# Side-chain changes in a nanobody modelled against a sigma-70 region 2 domain protein

The nanobody covered the end of a helix and the loop following it on an RNA polymerase sigma-70 region 2 domain-containing protein from a Clostridiaceae bacterium. This surface mixed acidic side chains with polar and hydrophobic ones. All structures and all statements about binding came from computation, and none from experiment.

Target sequence: MNEREGQLLKMARNGNVKAFEELTAPHQRIVYNYLLLNCADEYEACRLSQDVFVRVFEMLISDAVDGDLFTCIYRTADEVRRQKAGASRMIS

Starting nanobody sequence: DVQLQASGGGSVQAGGSLRLSCVASQNILNLYGIGWYRQVPGSQRERVALITRTVIIYAGSVEGRFTISRDNAKNSIYLQMNNLKPEDSAVYYCRAKALGTYWGQGTQVTVSS

In silico complex, binder last:
Amino acid sequence: MNEREGQLLKMARNGNVKAFEELTAPHQRIVYNYLLLNCADEYEACRLSQDVFVRVFEMLISDAVDGDLFTCIYRTADEVRRQKAGASRMIS
Amino acid sequence: DVQLQASGGGSVQAGGSLRLSCVASQNILNLYGIGWYRQVPGSQRERVALITRTVIIYAGSVEGRFTISRDNAKNSIYLQMNNLKPEDSAVYYCRAKALGTYWGQGTQVTVSS
Repeated sequence: MNEREGQLLKMARNGNVKAFEELTAPHQRIVYNYLLLNCADEYEACRLSQDVFVRVFEMLISDAVDGDLFTCIYRTADEVRRQKAGASRMIS
Repeated sequence: DVQLQASGGGSVQAGGSLRLSCVASQNILNLYGIGWYRQVPGSQRERVALITRTVIIYAGSVEGRFTISRDNAKNSIYLQMNNLKPEDSAVYYCRAKALGTYWGQGTQVTVSS
């Protein structure tokens, strides 16, 4: 991780949404395309992709991302895909 | 500032159950996240469970045995601990994350063989 990415990560951990968006920008299309393979249309894929990054941001600002942020992004994308496939879990 | 009050610790035999409770001094929906950490003497605190608006996370060692839940009306979270093992013995802490990090006082959980 280069120095610029390190600064963006620090800012994002403190709740800076713009820093998070810049840091994760290279991954957003990859996540979208991954989800689209299992969606009926582009609207659904966009919505699920947004959900992935909201979840990752919430984990990041809660100090709950262990290890590599980008691995966390792709694990979360897979979780969202599986939940769409009907393996729903209730959160209470 | 967020004040947290944890309760429910105690001693049980292996295979038993305990339920921890934590009451927050403000609306837990305004927090980035809230959850449970534990610490044995000589080790760092480790995350056991976390709940946010959209995510629930468990440590691998407790998944399937522990369940975190929340009651927004009571500004409370709970940790249901089933099938307890001696390695679950620790001081358990409630933790809230917002702009700052806030800890409750620890509650001892002791699981005997």

Residues were numbered sequentially along each chain, without an antibody numbering scheme. In the starting model, the nanobody's CDR2 lay along the target helix at Arg55, Glu58, Met59 and Ser62, and also reached the target's Ile91. CDR1 met the helix end, while CDR3 and framework residue Arg47 engaged the target loop at Asp63, Ala64 and Asp66. Each mutant was made from, and compared with, the best design so far.

## I56L and K97Y

With I56L in CDR2 and K97Y in CDR3, predicted affinity decreased sharply. The binder's Ile56 had touched the target's Ile91, and Lys97 had rested against the target's Ser62 and Asp63. The mutant could not be placed reliably, so its contacts were unknown. Losing a positive charge beside an aspartate was one possible cause.

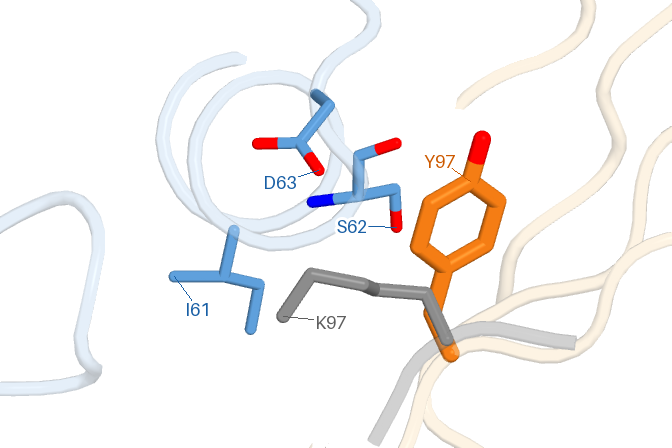
K97Y is overlaid on the earlier pose, with the old side chain gray, the new one orange, and target residues Ile61, Ser62 and Asp63 blue. These views use one predicted model apiece and draw its polar contacts as dashes; the text goes by what most predictions agree on, which may be fewer bonds.

## V55P

The CDR2 change V55P was predicted to be severely damaging. The binder's Val55 had leaned on the target's Arg55, and no dependable pose emerged with proline. Proline restricts the backbone and lacks an amide hydrogen, so it may have distorted the loop.

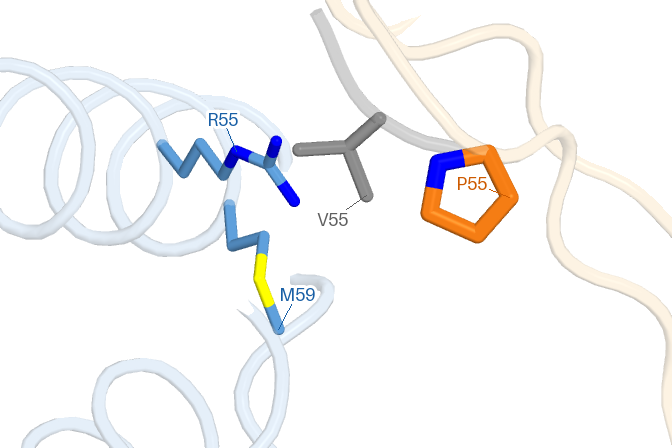
V55P is shown with the target's Arg55 and Met59.

## T52K and I57M

This CDR2 mutant, carrying T52K and I57M, scored far below the starting design. The binder's Thr52 had hydrogen-bonded to the target's Glu58, and Ile57 had contacted the target's Met59. The new binding mode was uncertain. Lysine could complement a glutamate in principle, but may have been too long for this position.

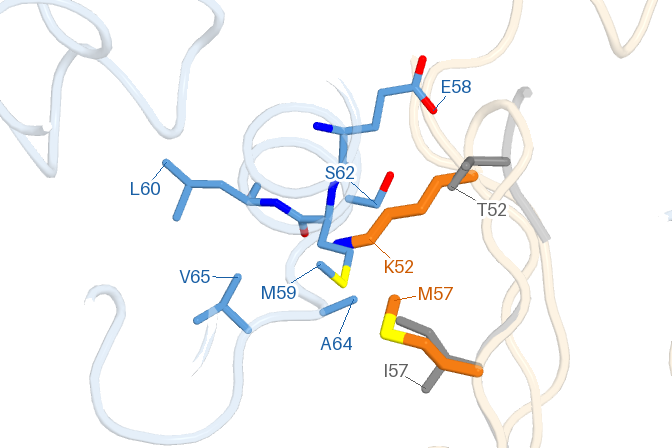
T52K and I57M are overlaid on the earlier pose near the target's Glu58, Met59, Ser62 and Ala64.

## T54D and I57L

Predicted affinity increased with T54D and I57L in CDR2, and both were carried forward. The binder's Leu57 kept the hydrophobic contact with the target's Met59, and its Arg47 gained a hydrogen bond to the backbone of the target's Ala64.

The binder's Asp54 retained a backbone hydrogen bond to the target's Glu58, but lost threonine's side-chain bond and brought two negative charges together. That chemistry did not explain the gain, and neither change was tested alone.

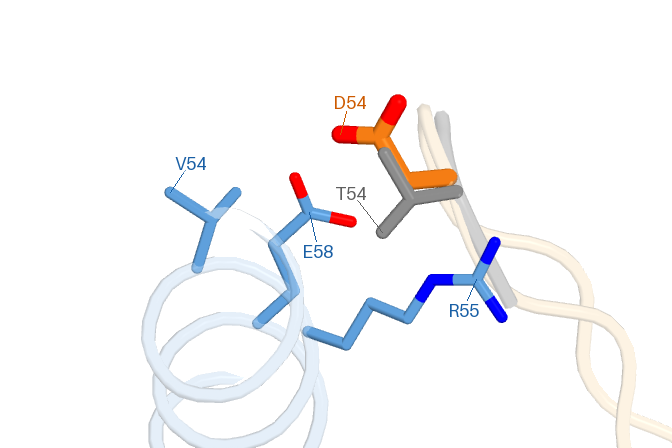
T54D is shown with the target's Val54, Arg55 and Glu58.

## D54T and K97F

Combining D54T with K97F was expected to hurt binding greatly, and the model settled on no clear pose. Threonine had already been accommodated at binder position 54, opposite the target's Glu58. Suspicion therefore fell more on Phe97, which removed the charge beside the target's Asp63, although the pair was not separated.

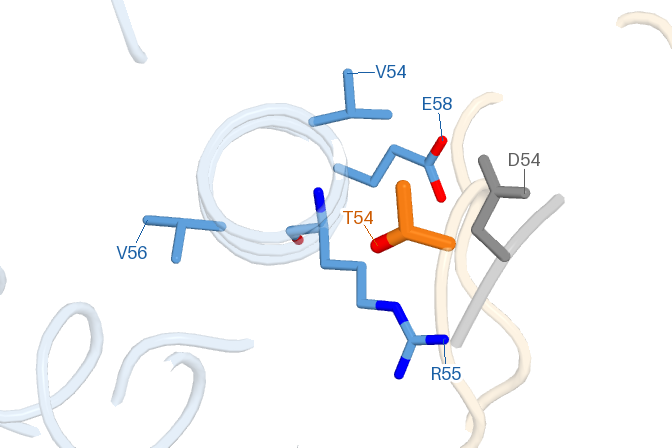
D54T is overlaid on the earlier pose beside the target's Val54, Arg55 and Glu58.

## L99R

The single CDR3 change L99R was predicted to be advantageous and was retained. Neither leucine nor arginine made a persistent contact with the target, so the contacts offered no explanation. A longer-range attraction to the acidic patch was conceivable.

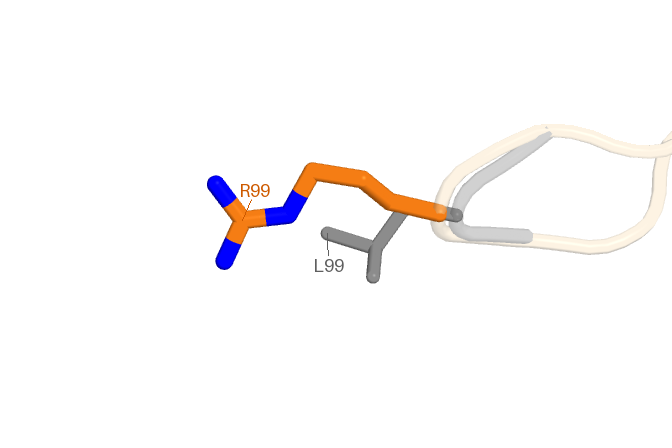
L99R is shown with no target residue close enough to be drawn.

## R53N and D54L

R53N with D54L scored far below the best design so far. The binder's Arg53, initially salt-bridged to the target's Glu58, by then only grazed it, as did Asn53. Leu54 kept the backbone hydrogen bond to Glu58, removed the charge repulsion and added contacts with the target's Val54 and Arg55. These apparently favorable contacts left the decline unexplained.

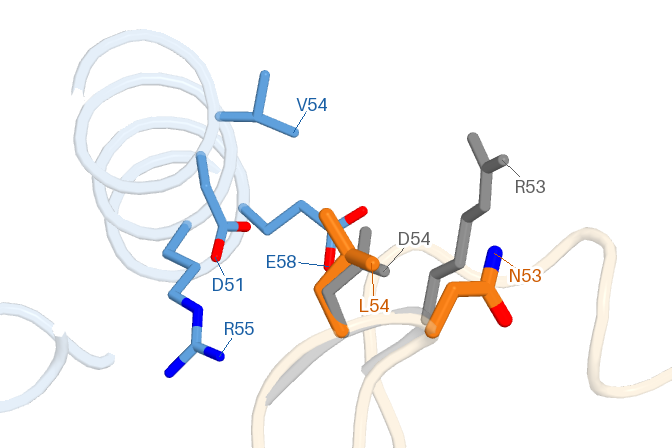
D54L and R53N are shown with the target's Asp51, Val54, Arg55 and Glu58.

## L50W and R53K

L50W and R53K, both in CDR2, were expected to help binding, and this mutant became the best design so far. The binder's Leu50 had contacted only the target's Ser62. Trp50 hydrogen-bonded to that serine and extended to the target's Ala64, while Lys53 remained marginal to the target's Glu58.

The binder's Tyr32 and Arg95 each lost a hydrogen bond with Ser62, though Tyr32 now lay against it. The indole, a broad surface with its own hydrogen-bond donor, was the likelier source of the gain, but it was not isolated.

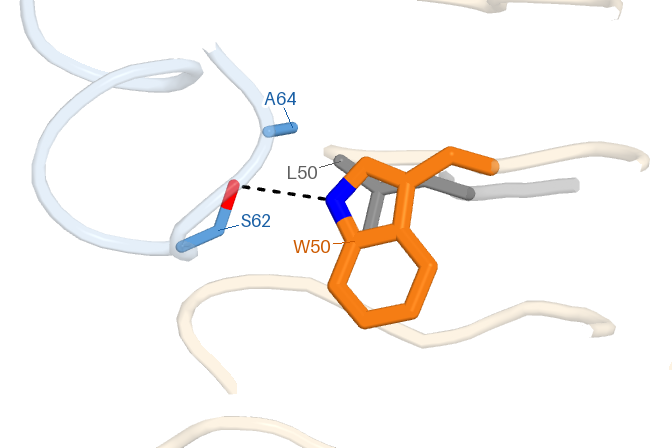
L50W is shown with the target's Ser62 and Ala64.

## L57M and R95V

A large decrease in predicted affinity followed L57M and R95V. The binder's Met57 still met the target's Met59. In CDR3, however, Val95 had no lasting contact where Arg95 had formed a salt bridge with the target's Asp63. The missing charge pair was the more plausible cause.

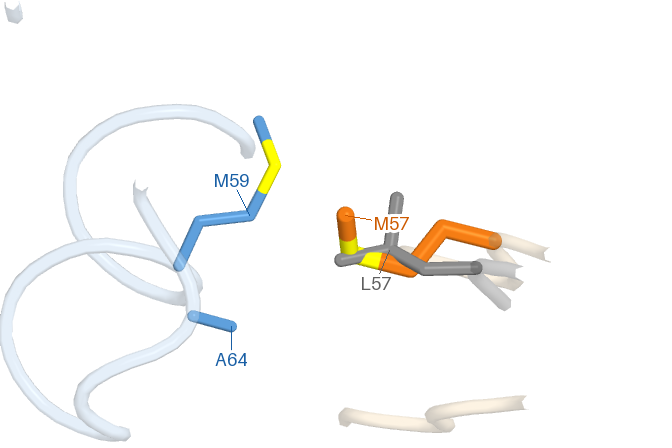
L57M is shown with the target's Met59 and Ala64.

## T52W and D54S

Together, T52W and D54S were predicted to be highly damaging. The binder's Trp52 spread over the target's Glu58, Met59, Ser62 and Ala64, exchanging threonine's hydrogen bond to Glu58 for one to Ser62. Ser54 made no consistent contact.

The pose shifted. The binder's Trp50 gained hydrogen bonds to the target backbone at Ser62 and Asp63, but Tyr32 left the target's Ile61 and Ser62, and Arg47 no longer lay against Ala64. The bulky ring at position 52 may have displaced the nanobody.

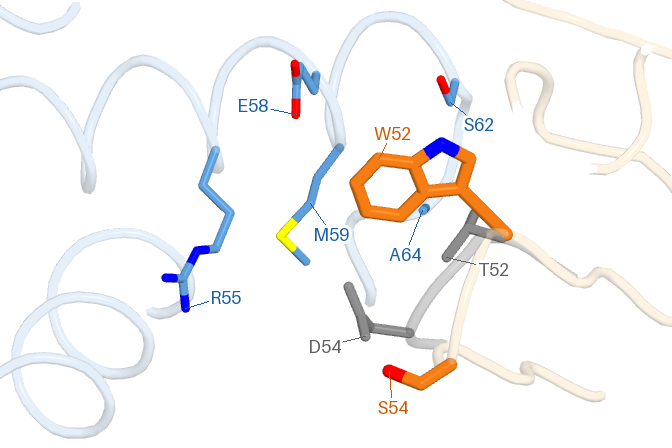
T52W and D54S are shown with the old binder laid onto the new pose, near the target's Arg55, Glu58, Met59, Ser62 and Ala64.

## T52I and R95V

The mutant bearing T52I and R95V scored far below the best design so far and had no trustworthy pose. The changes removed the binder's hydroxyl facing the target's Glu58 and its charge pairing with the target's Asp63. Either loss could have mattered.

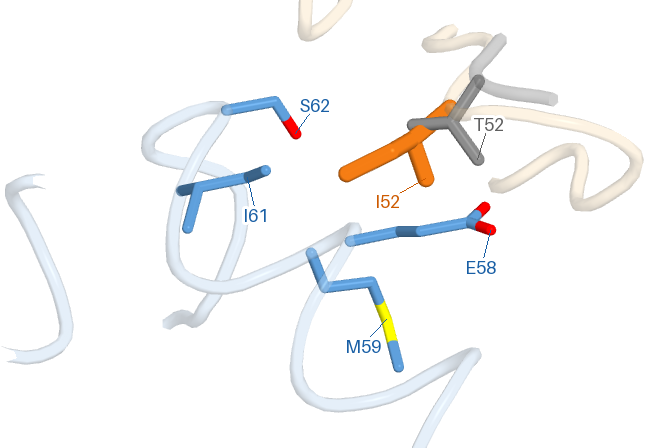
T52I is overlaid on the earlier pose among the target's Glu58, Met59, Ile61 and Ser62.

## K97Y

On its own, K97Y caused a steep decrease in predicted affinity and left the complex unresolved. This isolated the importance of the binder's Lys97, which had lain against the target's Ser62 and Asp63. A flexible, positive side chain probably suited this acidic spot better than an aromatic ring, consistent with the earlier Tyr97 and Phe97 mutants.

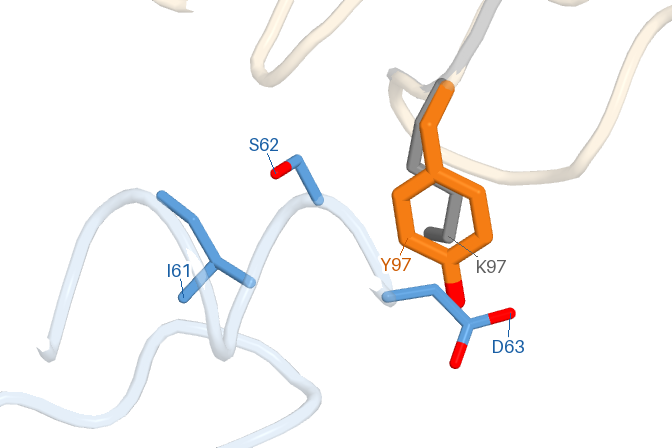
K97Y is overlaid on the earlier pose beside the target's Ile61, Ser62 and Asp63.

## W50Y and D54Q

W50Y paired with D54Q was expected to hurt considerably. No reliable arrangement was found for comparison. Tyrosine may not have reproduced the fit of the binder's Trp50 over the target's Ser62 and Ala64, or glutamine may have been too long beside the target's Glu58.

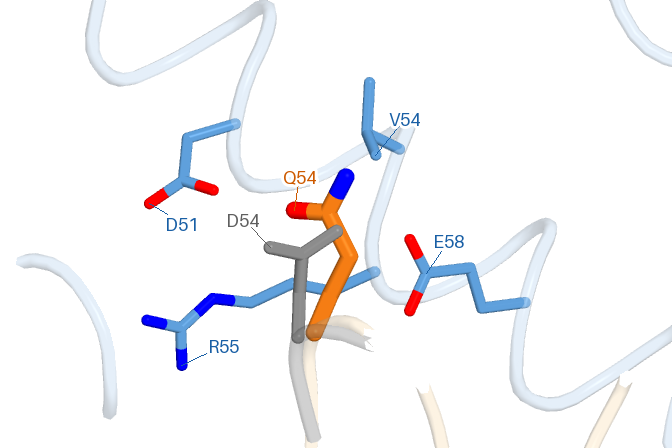
D54Q is overlaid on the earlier pose near the target's Asp51, Val54, Arg55 and Glu58.

## K53R and L57V

Predicted affinity decreased markedly with K53R and L57V, and the pose became uncertain. Arginine had occupied binder position 53 in earlier well-defined complexes. This pointed tentatively to Val57, which may have been too short to reach the target's Met59.

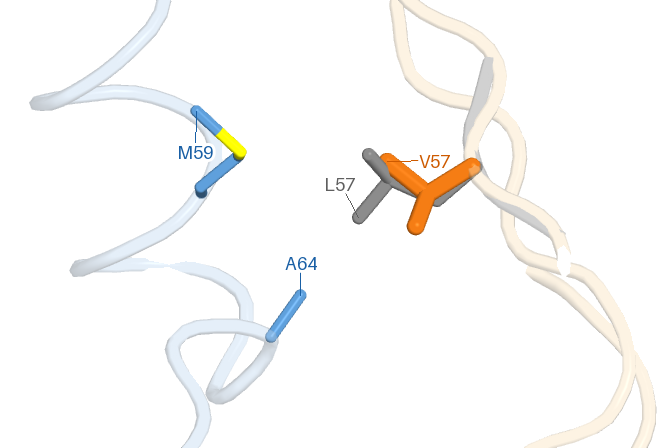
L57V is overlaid on the earlier pose beside the target's Met59 and Ala64.

## T52L and V55I

The changes T52L and V55I were predicted to be very damaging, and yielded no credible placement. Leucine could not supply the hydrogen bond from the binder's Thr52 to the target's Glu58. Isoleucine also added bulk where the binder's Val55 had by then fitted against the target's Arg55 and Met59.

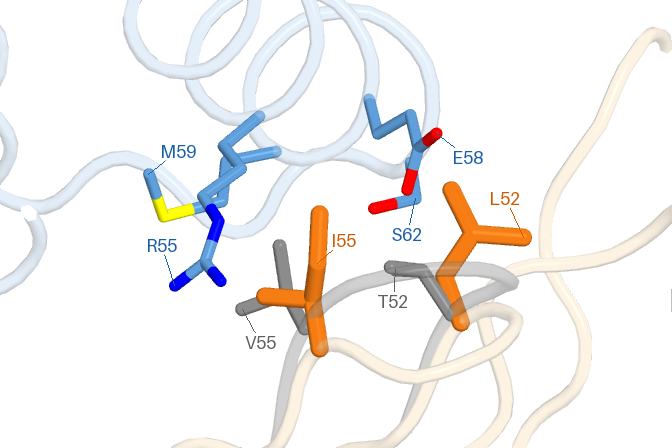
V55I and T52L are overlaid on the earlier pose near the target's Arg55, Glu58, Met59 and Ser62.

## K53M and D54N

K53M with D54N was predicted to be tolerated, scoring about level with the best design so far, which was kept. The binder's Met53, like lysine, only brushed the target's Glu58. Asn54 preserved the backbone hydrogen bond to Glu58 and replaced the repulsion with a side-chain hydrogen bond. Aspartate's size and shape thus seemed more relevant than its charge.

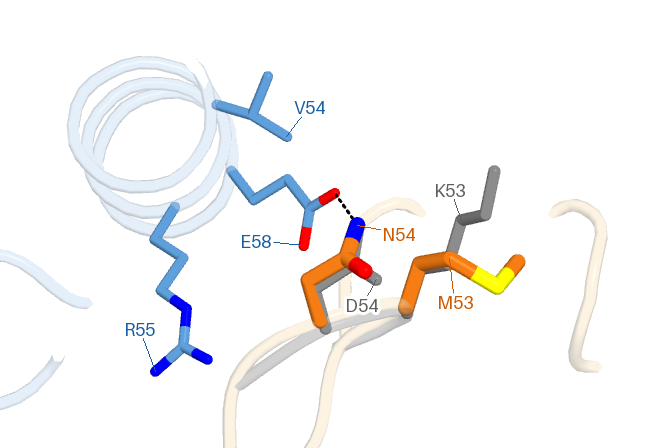
D54N and K53M are shown with the target's Val54, Arg55 and Glu58.

## D54E and K97T

With D54E and K97T, the mutant scored far below the best design so far, and its position on the target was poorly defined. The binder's Glu54 lengthened the acidic side chain beside the target's Glu58, while Thr97 removed the charge near the target's Asp63. Their effects could not be separated.

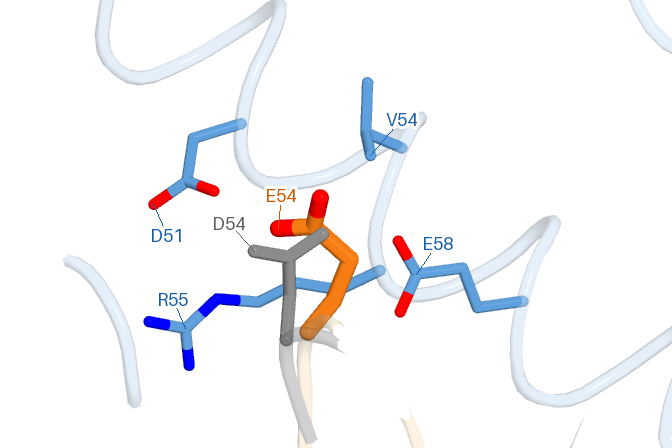
D54E is overlaid on the earlier pose near the target's Asp51, Val54, Arg55 and Glu58.

## Y32I and L57T

Y32I in CDR1 and L57T in CDR2 were expected to hurt binding badly. The binder's Tyr32 had covered the target's Ile61 and Ser62, and Leu57 had met the target's Met59. Both replacements were smaller and may have left gaps, but no convincing pose was available to check this.

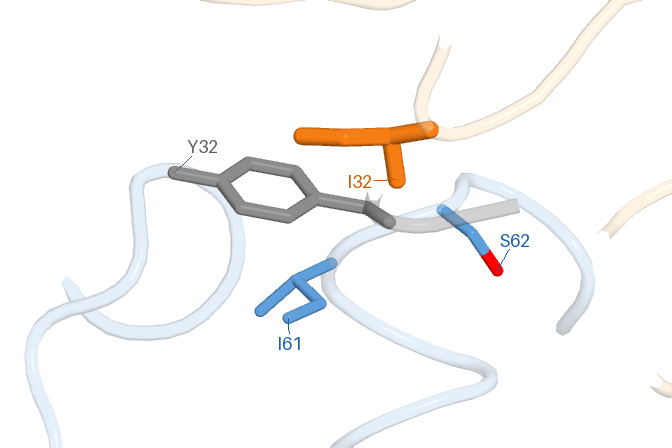
Y32I is shown with the target's Ile61 and Ser62.

## The best design and the target's preferences

The best design overall carried L50W, R53K, T54D, I57L and L99R. It scored far above the starting nanobody, and its interface was predicted with confidence.

Final nanobody sequence: DVQLQASGGGSVQAGGSLRLSCVASQNILNLYGIGWYRQVPGSQRERVAWITKDVILYAGSVEGRFTISRDNAKNSIYLQMNNLKPEDSAVYYCRAKARGTYWGQGTQVTVSS

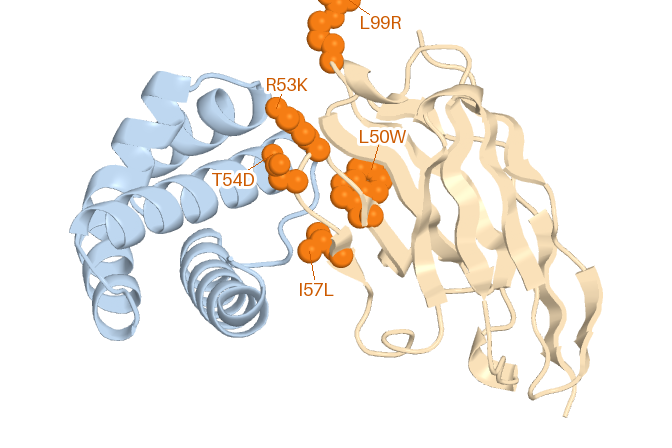
The whole final complex is shown with the target pale blue, the binder pale orange, and side chains that differ from the start as orange spheres.

Along the target helix, the predictions favored a small hydrogen-bond donor, the binder's Thr52, at the target's Glu58. Next to it they favored Asp or Asn at binder position 54, with a backbone bond to the same glutamate. The binder's Val55 and Leu57 provided aliphatic cover for the target's Met59, while its Tyr32 and Trp50 supplied aromatic surfaces around the target's Ile61, Ser62 and Ala64.

At the acidic loop, the predictions favored positive charge, with the binder's Arg95 and Lys97 at the target's Asp63 and its Arg47 at the target's Asp66. Arg99 was predicted to help without a steady contact, and binder position 53 appeared comparatively permissive.

The clearest changes to avoid were proline at binder position 55 and tyrosine at 97, each predicted to be damaging alone. Paired changes also argued, less conclusively, against larger residues at 52, shorter ones at 57, and uncharged ones at 95 or 97.